# Nanobody variants against a carboxymuconolactone decarboxylase-like protein

The target is a bacterial carboxymuconolactone decarboxylase-like domain-containing protein.

Target sequence: MYYPKIYQKFIKRYPDLFESFKALGHQCRNAGPIPEKYQNLIKLGIAIGGDSRGAVMSGTRKALQSGASPEEIFHTVLLSLTTTGFPNMMGAMALVDEVIRSTSIDGREKDR

Starting nanobody, numbered sequentially along the chain: EVQLLESGGGEVQPGGSLRLSCAASGFTFSKSVMSWYRQAPGKQREWVSTINLKGAAYYAESVKGRFTISRDNAKNTLYLQMSSLRAEDTAVYYCAKPKEDPFFIGPWDFSWGQGTLVTVKP

In silico complex, binder last:
């Protein structure tokens, strides 16, 4: 799983804190009946509300990996319109589309 | 003009295997995300699997672990290897390519093939 460089540095510097954080997250996920796919769609919605580029992109990959369809992911973004506003929703839409298409992040198409 | 032609469907026993193919033309295949969808009688079309430009594959929960999507960019062909087939997998299977529109974000609009029928006998 990809993590930004600053996050990788955090894990290396504070491994016990990171392990405790992961354990808490696991307990949260297992505390109720919501299947993993829908947990990931909910967490994607939270990431969109937090206006974090990295969290939205990571959340999209996790949702896809757990079996969420592209349509379910785009619908999650649309649901944010009336909560986070149109500019935030459109930003999230662009990030989600970028992840699903896996085109060049810098705007160039990759052919390798 | 985008053309997608599915093949490889047929009848199979429960637990059996099939390999679907989709011959693609009219676009740069290697630069497109590709998907499989299916439609069972009387139901809405549903997503099955997607493969991106870099070969990363994603699956609906109902088929994860049983189906494998792959692509051959040299042959402009998309594949779906299906195993451990169940009666619920009976459907017309469609190859799909998202349309590119610089003013439209998202893969809600697709170019579709004609479909290939997969029947899993009871």
């Amino acid at each position: 799983m990809y993590y930004p460089k600053i996050y990788q540095k955090f894990i290396k510097r504070y491994p016990d804190l990171f392990e405790s954080f992961k354990a808490l997250g696991h307990q949260c996920r297992n505390a109720g009946p919501i299947p993993e796919k829908y947990q990931n769609l909910i967490k994607l919605g939270i990431a969109i509300g937090g206006d974090s580029r990295g969290a939205v992109m990571s959340g999209t990959r996790k949702a896809l990996q757990s079996g969420a369809s592209p349509e379910e992911i785009f619908h999650t973004v649309l649901l944010s319109l009336t909560t986070t506003g149109f500019p935030n929703m459109m930003g999230a839409m662009a990030l989600v589309d970028e992840v699903i298409r896996s085109t060049s992040i810098d705007g160039r198409e990759k052919d390798r | 003009e985008v053309q997608l032609l599915e093949s490889g469907g047929g009848e199979v026993q429960p637990g059996g295997s099939l390999r679907l193919s989709c011959a693609a033309s009219g676009f740069t295949f290697s630069k497109s995300v590709m998907s499989w969808y299916r439609q069972a009688p009387g139901k809405q079309r549903e997503w099955v699997s997607t493969i991106n430009l870099k070969g990363a594959a994603y699956y609906a929960e109902s088929v994860k672990g049983r189906f494998t999507i792959s692509r051959d960019n040299a042959k402009n062909t998309l594949y779906l290897q299906m195993s451990s087939l169940r009666a619920e997998d009976t459907a017309v299977y469609y190859c799909a390519k998202p349309k590119e529109d610089p003013f439209f974000i998202g893969p809600w609009d697709f170019s579709w093939g004609q479909g290939t029928l997969v029947t899993v006998k009871p």

Every structure and binding outcome described here comes from computation rather than experiment.

## Arginine in place of Tyr58

With arginine in place of Tyr58 in the binder's CDR2, binding is expected to decrease relative to the starting design, which remains the parent sequence. The tyrosine rests against target Leu64 and Gln65, whereas the candidate cannot be placed reliably on the target. A flexible, charged side chain is probably a poor substitute for a flat ring beside that leucine.

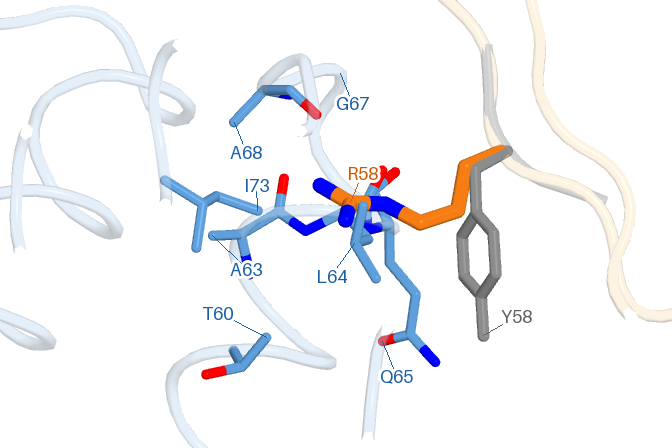
Arginine in place of Tyr58, overlaid on the parent pose near target Leu64 and Gln65, with the old side chain gray, the new one orange and target residues blue. Here and below, any dashes link polar atoms that lie close in one sampled model; the text counts only contacts that most of the models share.

## Leucine in place of Asn52 and phenylalanine in place of Leu53

Leucine in place of Asn52 with phenylalanine in place of Leu53 is predicted to weaken binding. Both original CDR2 residues touch target Ser102, and the asparagine hydrogen-bonds to it. The candidate has no dependable bound model. Added hydrophobic bulk may suit this polar spot poorly, though neither mutation is tested alone.

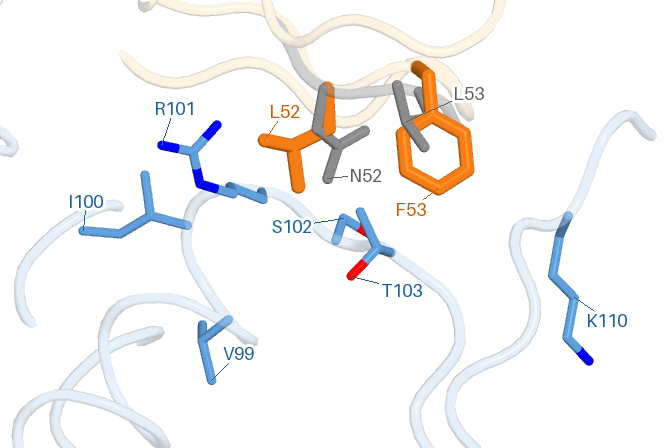
Leucine in place of Asn52 and phenylalanine in place of Leu53, overlaid on the parent pose near target Arg101, Ser102 and Thr103.

## Proline in place of Phe104

For proline in place of Phe104 in CDR3, computed affinity is improved, and this candidate becomes the parent sequence. The phenylalanine has no lasting partner, while the proline lies against target Asp97. Binder Lys54 also gains contact with target Thr103 and Ser104, although binder Asn52 loses its hydrogen bond to target Ser102. Proline restricts the backbone and may hold the loop in a favorable shape.

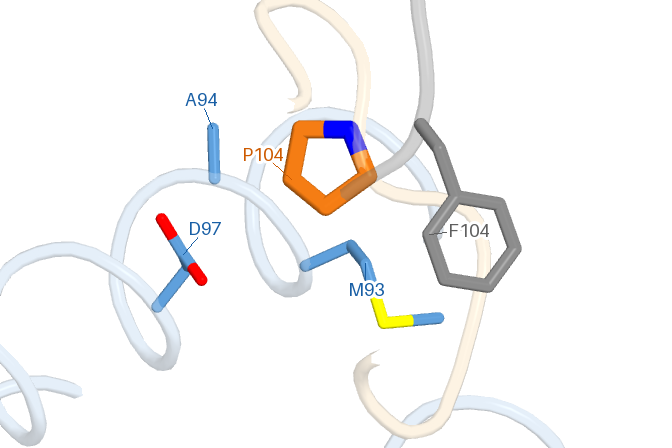
Proline in place of Phe104, with target Met93, Ala94 and Asp97.

## Glutamate in place of Pro107 and Trp108

Once glutamate stands in place of both Pro107 and Trp108, binding is expected to fall. In the parent's CDR3, the proline meets target Glu71 and Phe74, while the tryptophan contacts target Phe74, Ile100 and Arg101 and hydrogen-bonds to Asp97. Binder Glu107 only grazes target Glu71, and binder Glu108 finds no stable partner. Binder Phe103 and Pro104 pick up contact with target Phe74, but the added negative charges are plausibly unwelcome near the target's own acidic residues.

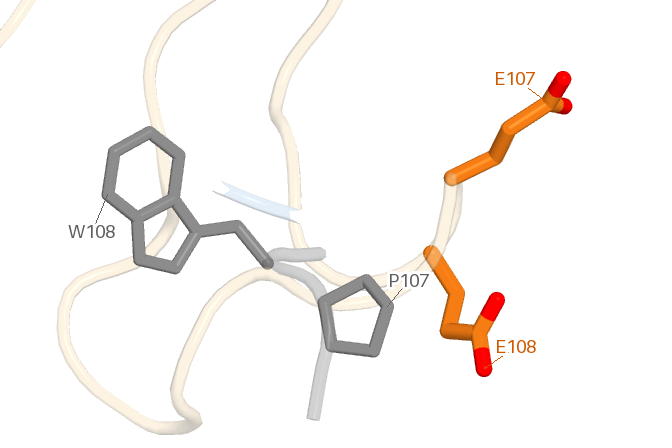
Glutamate in place of Pro107 and Trp108, with the parent overlaid on the candidate's pose.

## Leucine in place of Tyr58

Leucine in place of Tyr58 is predicted to weaken binding greatly. The ring that lies against target Leu64 and Gln65 is removed, and the binding arrangement becomes uncertain. Since both leucine and arginine do worse than tyrosine, this site seems to reward aromatic shape, which hydrophobicity alone does not supply.

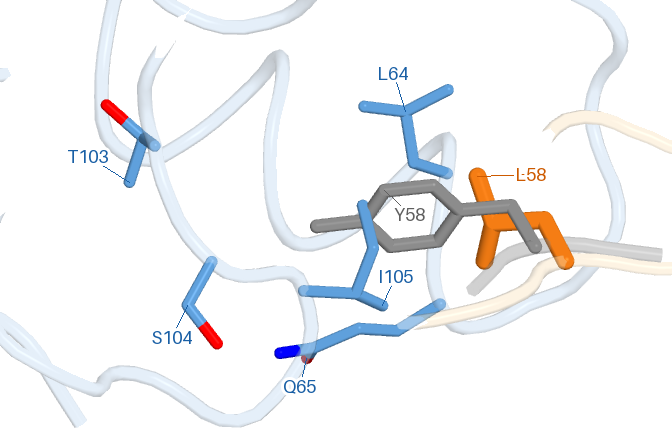
Leucine in place of Tyr58, with target Leu64, Gln65 and Thr103.

## Glutamine in place of Lys54

For glutamine in place of Lys54 in CDR2, modelled affinity is about the same, and the parent sequence stays. Glutamine touches target Thr103 and Ser104 just as lysine does, and binder Ile105 gains contact with target Phe86. A long polar side chain appears to serve here without a positive charge.

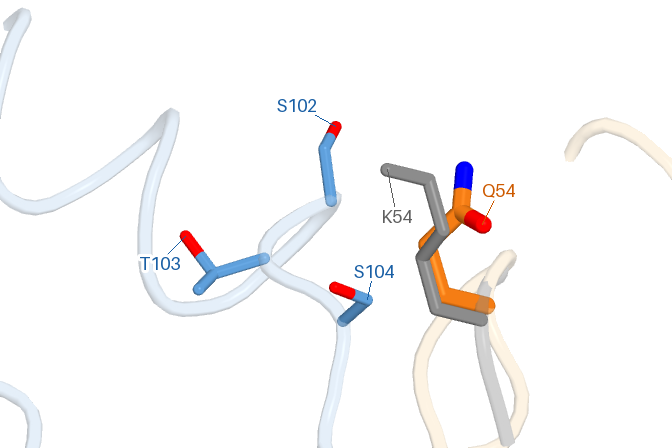
Glutamine in place of Lys54, with target Ser102, Thr103 and Ser104.

## Threonine in place of Ile105 and alanine in place of Gly106

With threonine in place of Ile105 and alanine in place of Gly106, binding is expected to drop sharply. In the parent's CDR3, the isoleucine sits against target Met90 and the glycine skims target Phe74 and Met93. The candidate yields no trustworthy complex. Threonine offers less nonpolar surface, and alanine may crowd or constrain the loop, but these effects cannot be separated.

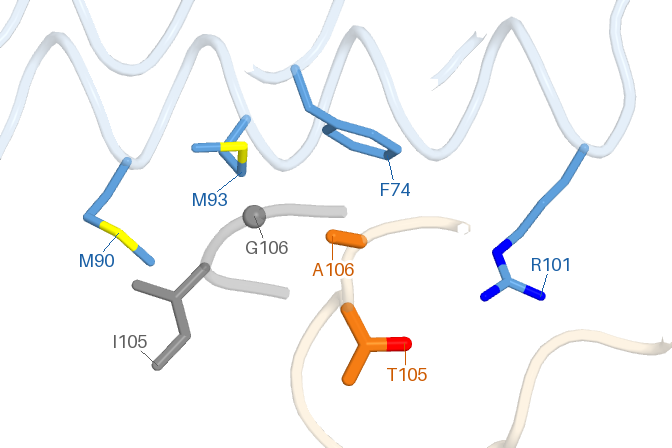
Threonine in place of Ile105 and alanine in place of Gly106, overlaid on the parent pose near target Phe74, Met90 and Met93.

## Histidine in place of Asn52 and leucine in place of Ala56

Histidine in place of Asn52 with leucine in place of Ala56 weakens predicted binding. The asparagine contacts target Arg101 and hydrogen-bonds to the backbone of Thr103; histidine bonds instead to target Ser102 and the backbone of Val99. Leucine loses the alanine's light contact with target Thr103 through Ile105, and binder Lys54 parts from target Thr103 and Ser104. The larger pair may keep CDR2 from fitting closely, despite the new hydrogen bonds.

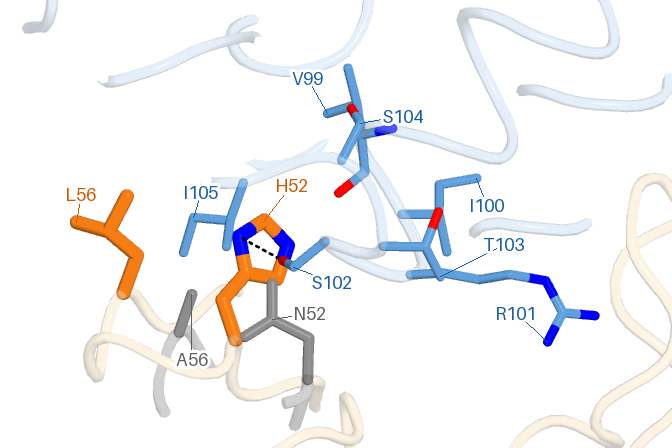
Histidine in place of Asn52 and leucine in place of Ala56, with target Val99 through Ile105.

## Serine in place of Trp108

For serine in place of Trp108, computed affinity is roughly retained, and the parent sequence is kept. Serine preserves none of the tryptophan's contacts with target Phe74, Asp97, Ile100 and Arg101, and binder Pro107 also leaves target Phe74. However, binder Phe103 now reaches target Met93 and binder Pro104 reaches target Phe74. The loop may compensate by repacking, so a well-connected residue need not be indispensable.

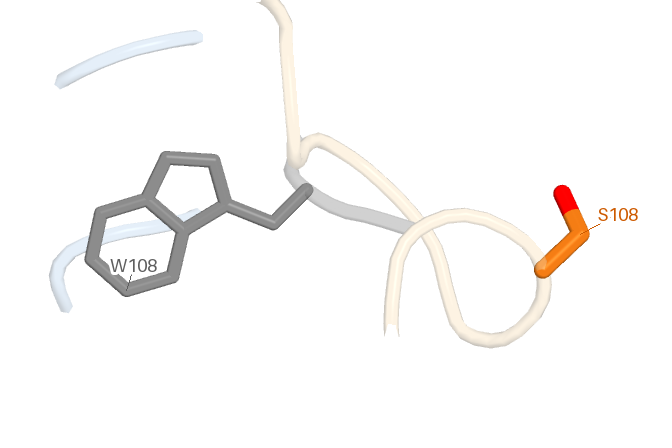
Serine in place of Trp108, with the parent overlaid on the candidate's pose.

## Leucine in place of Tyr59 and threonine in place of Ile105

With leucine in place of Tyr59 and threonine in place of Ile105, binding is expected to decrease. Position 59 in CDR2 is peripheral: tyrosine brushes target Leu64 and Gly67, and leucine only Gly67. The clearer change is in CDR3, where threonine gives up the isoleucine's packing with target Met90. That loss is the likelier cause, although no candidate isolates it.

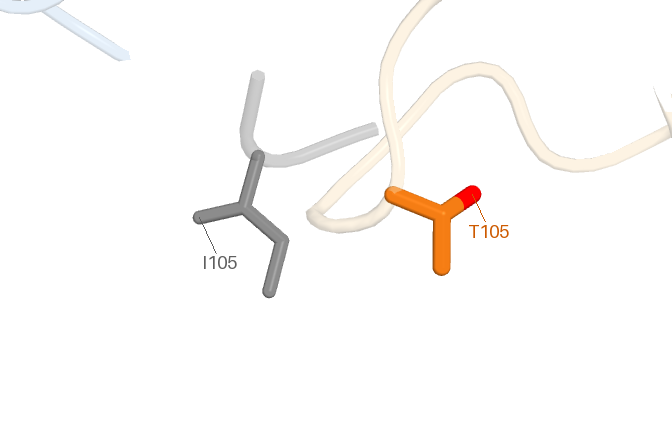
Threonine in place of Ile105, with the parent overlaid on the candidate's pose.

## Phenylalanine in place of Tyr58

Phenylalanine in place of Tyr58 is predicted to improve binding, and it joins Pro104 in the parent sequence. The ring stays against target Leu64 and exchanges Gln65 for Thr103, while binder Lys54 loses contact with target Thr103 and Ser104. Unlike arginine or leucine, phenylalanine keeps the aromatic face. It removes only a hydroxyl, which may be costly to bury without a hydrogen-bond partner.

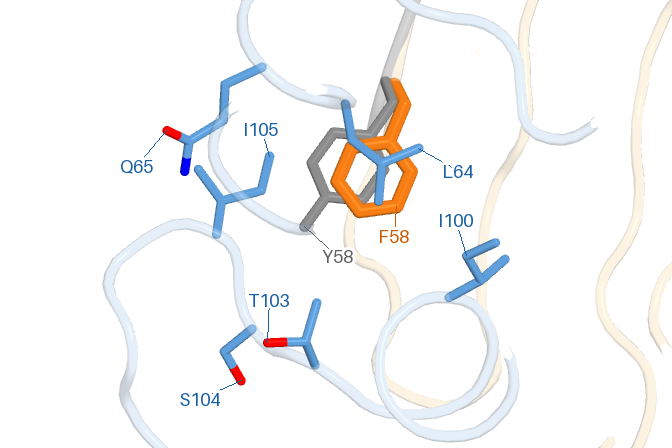
Phenylalanine in place of Tyr58, with target Leu64, Gln65 and Thr103.

## Aspartate in place of Lys54

For aspartate in place of Lys54, modelled affinity is diminished. The lysine rests on target Ser102, whereas aspartate hydrogen-bonds to target Ser102 and Thr103, including the latter's backbone. Meanwhile, binder Asn52 loses its bonds to the backbone of target Ile100 and Thr103. Since neutral glutamine is tolerated, the cost probably comes from the short carboxylate disturbing this network more than from losing the positive charge.

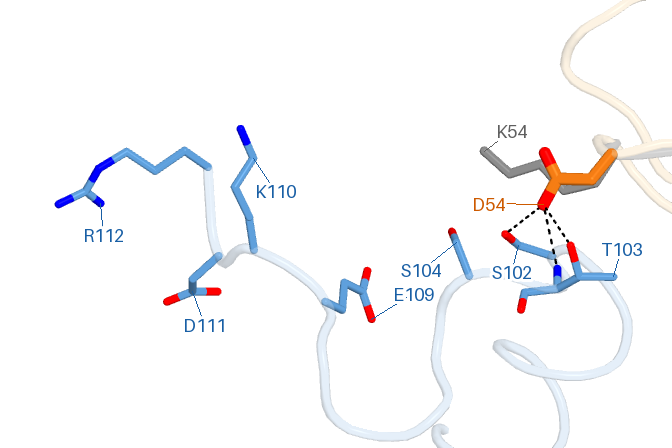
Aspartate in place of Lys54, with target Ser102, Thr103 and Lys110.

## Leucine in place of Thr50 and tyrosine in place of Phe110

With leucine in place of Thr50 and tyrosine in place of Phe110, binding is expected to increase greatly, and both mutations enter the parent sequence. In CDR2, the threonine scarcely reaches target Pro70, while leucine fits against both Pro70 and Ile100, plausibly filling a hydrophobic gap. In CDR3, tyrosine turns a glancing contact with target Glu71 into a hydrogen bond. Binder Phe58 also gains contact with target Gln65. The comparison does not divide the credit between the mutations.

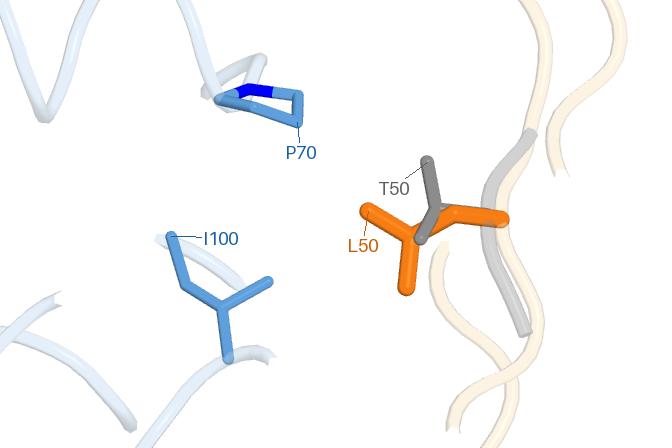
Leucine in place of Thr50, with target Pro70 and Ile100.

## Aspartate in place of Pro104

Aspartate in place of Pro104 is predicted to weaken binding severely. In the current parent the proline only grazes target Met90 and Met93, yet the candidate has no reliable placement. Such light contacts do not explain so large a loss. Aspartate may both loosen the loop and bring a charge beside nonpolar methionines.

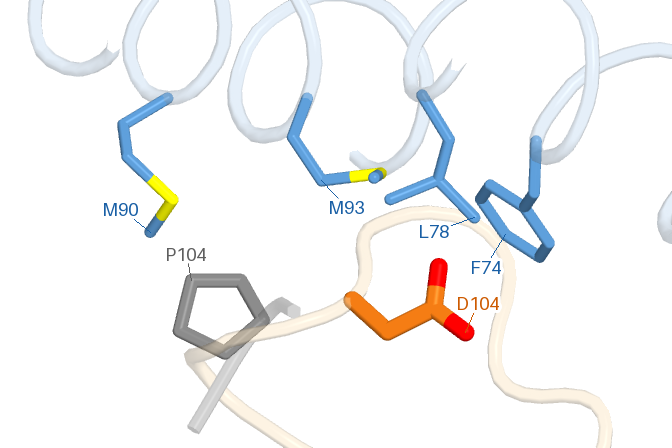
Aspartate in place of Pro104, overlaid on the parent pose near target Phe74, Leu78, Met90 and Met93.

## Histidine in place of Tyr110

For histidine in place of Tyr110, computed affinity is essentially unchanged, and the parent keeps tyrosine. The hydrogen bond to target Glu71 gives way to a faint contact, while binder Pro104 settles against target Asp97. The bond therefore seems dispensable, which hints, without proving it, that binder Leu50 supplies much of the earlier paired gain.

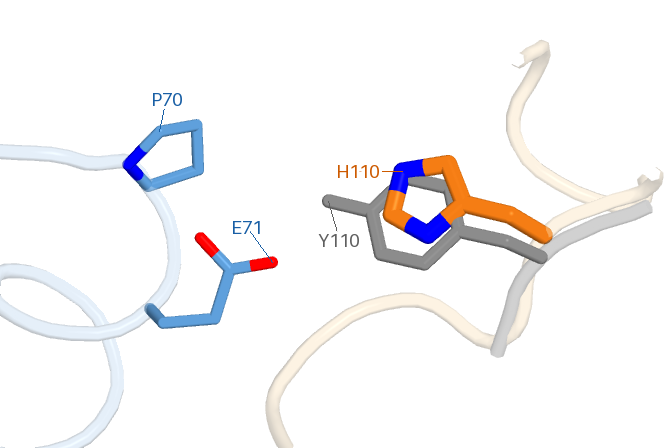
Histidine in place of Tyr110, with target Pro70 and Glu71.

## Serine in place of Phe58 and lysine in place of Tyr110

With serine in place of Phe58 and lysine in place of Tyr110, binding is expected to decline. Serine keeps contact with target Leu64 but not Gln65 or Thr103, and binder Leu50 separates from target Ile100. Lysine replaces the hydrogen bond to target Glu71 with a salt bridge. That charge pairing apparently cannot offset the lost packing, though either mutation could contribute.

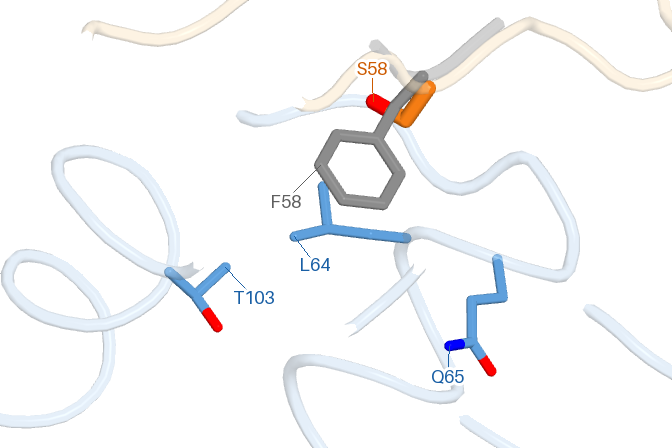
Serine in place of Phe58, with target Leu64, Gln65 and Thr103.

## Asparagine in place of Ala56 and glutamate in place of Gly106

Asparagine in place of Ala56 with glutamate in place of Gly106 greatly weakens predicted binding. Asparagine retains the alanine's contact with target Ile105 and adds a hydrogen bond to the backbone of Thr103. Glutamate finds no steady partner, whereas the glycine skims target Leu78 and Met93. The binder shifts: its Leu50 and Asn52 lose their hold on target Ile100, and Asn52 also leaves target Arg101. A large charged residue may not fit where glycine approaches this nonpolar surface, but its effect is not isolated.

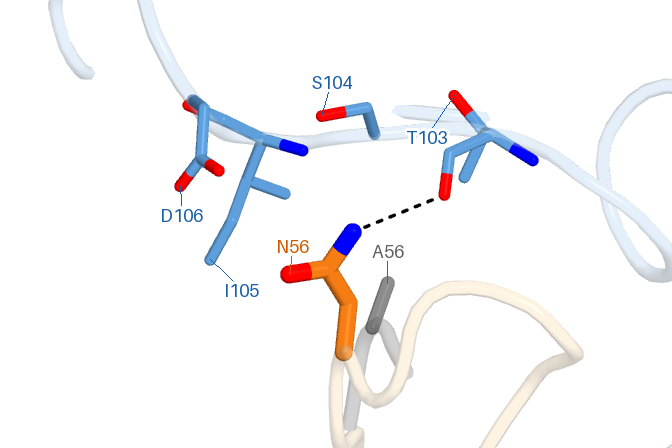
Asparagine in place of Ala56, with target Thr103, Ser104 and Ile105.

## Threonine in place of Leu50 and glutamate in place of Trp108

For threonine in place of Leu50 with glutamate in place of Trp108, modelled affinity is reduced. Threonine reaches target Pro70 but not Ile100, and glutamate loses the tryptophan's contacts with target Pro70, Phe74, Asp97, Ile100 and Arg101. The pose moves, bringing binder Phe103 and Pro104 onto target Phe74 while binder Ala56 and Phe58 lose some packing. Because serine is tolerated at position 108 in an earlier parent, the smaller residue at 50 or the new charge is a likelier cause than the missing indole.

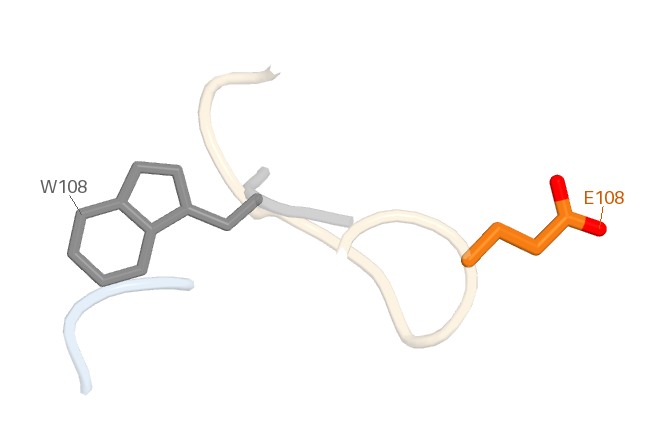
Glutamate in place of Trp108, with the parent overlaid on the candidate's pose.

## Aspartate in place of Leu53

With aspartate in place of Leu53, binding is expected to stay about level, and the mutation is not carried forward. Both residues make a backbone-to-backbone hydrogen bond with target Arg101. Aspartate trades packing against that arginine for contact and a hydrogen bond with target Ser102. Binder Asn52 also meets the serine, while binder Val33 leaves the arginine. The preserved backbone bond and these offsetting changes may explain the tolerance.

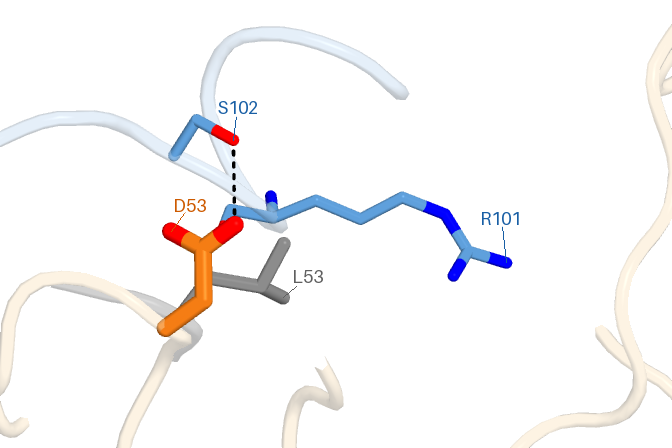
Aspartate in place of Leu53, with target Arg101 and Ser102.

## The resulting sequence and the target's preferences

The best design carries leucine in place of Thr50, phenylalanine in place of Tyr58, proline in place of Phe104 and tyrosine in place of Phe110. It is predicted to bind far better than the starting design, and its interface is modelled with confidence.

Final sequence: EVQLLESGGGEVQPGGSLRLSCAASGFTFSKSVMSWYRQAPGKQREWVSLINLKGAAFYAESVKGRFTISRDNAKNTLYLQMSSLRAEDTAVYYCAKPKEDPFPIGPWDYSWGQGTLVTVKP

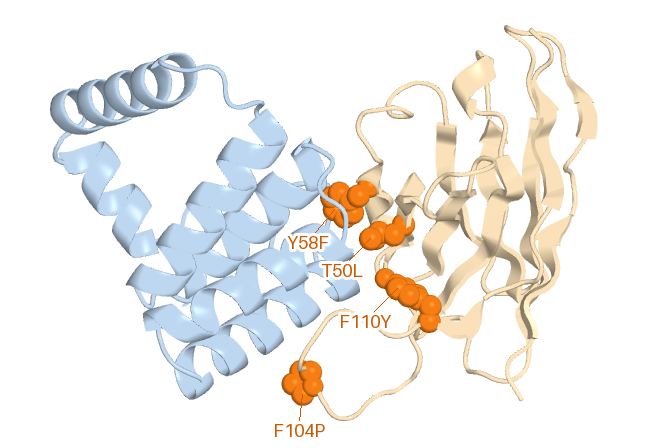
The whole final complex, with the target pale blue, the binder pale orange and the side chains that differ from the start as orange spheres.

In CDR2, the predictions favor an aromatic ring at position 58, preferably phenylalanine, against target Leu64, and probably leucine at 50 to span target Pro70 and Ile100. Binder Asn52 ties this loop to the target backbone. Position 53 accepts aspartate, and position 54 accepts glutamine. Framework residues Tyr37, Trp47 and Lys64 also contact the target, but their contribution is untested.

In CDR3, the predictions favor proline at 104 and, on the evidence of paired mutations, isoleucine at 105 against target Phe86 and Met90, glycine at 106, and proline at 107 against target Phe74. Binder Trp108 makes broad contact but can give way to serine, and either tyrosine or histidine serves at 110 beside target Glu71.

The predictions disfavor removing the ring at binder position 58, placing aspartate at 54 or 104 and, in the combinations tried, enlarging the residues around 52 or placing glutamate at 106 through 108. Overall, they favor preserving close nonpolar packing and existing backbone hydrogen bonds over adding polar contacts at their expense.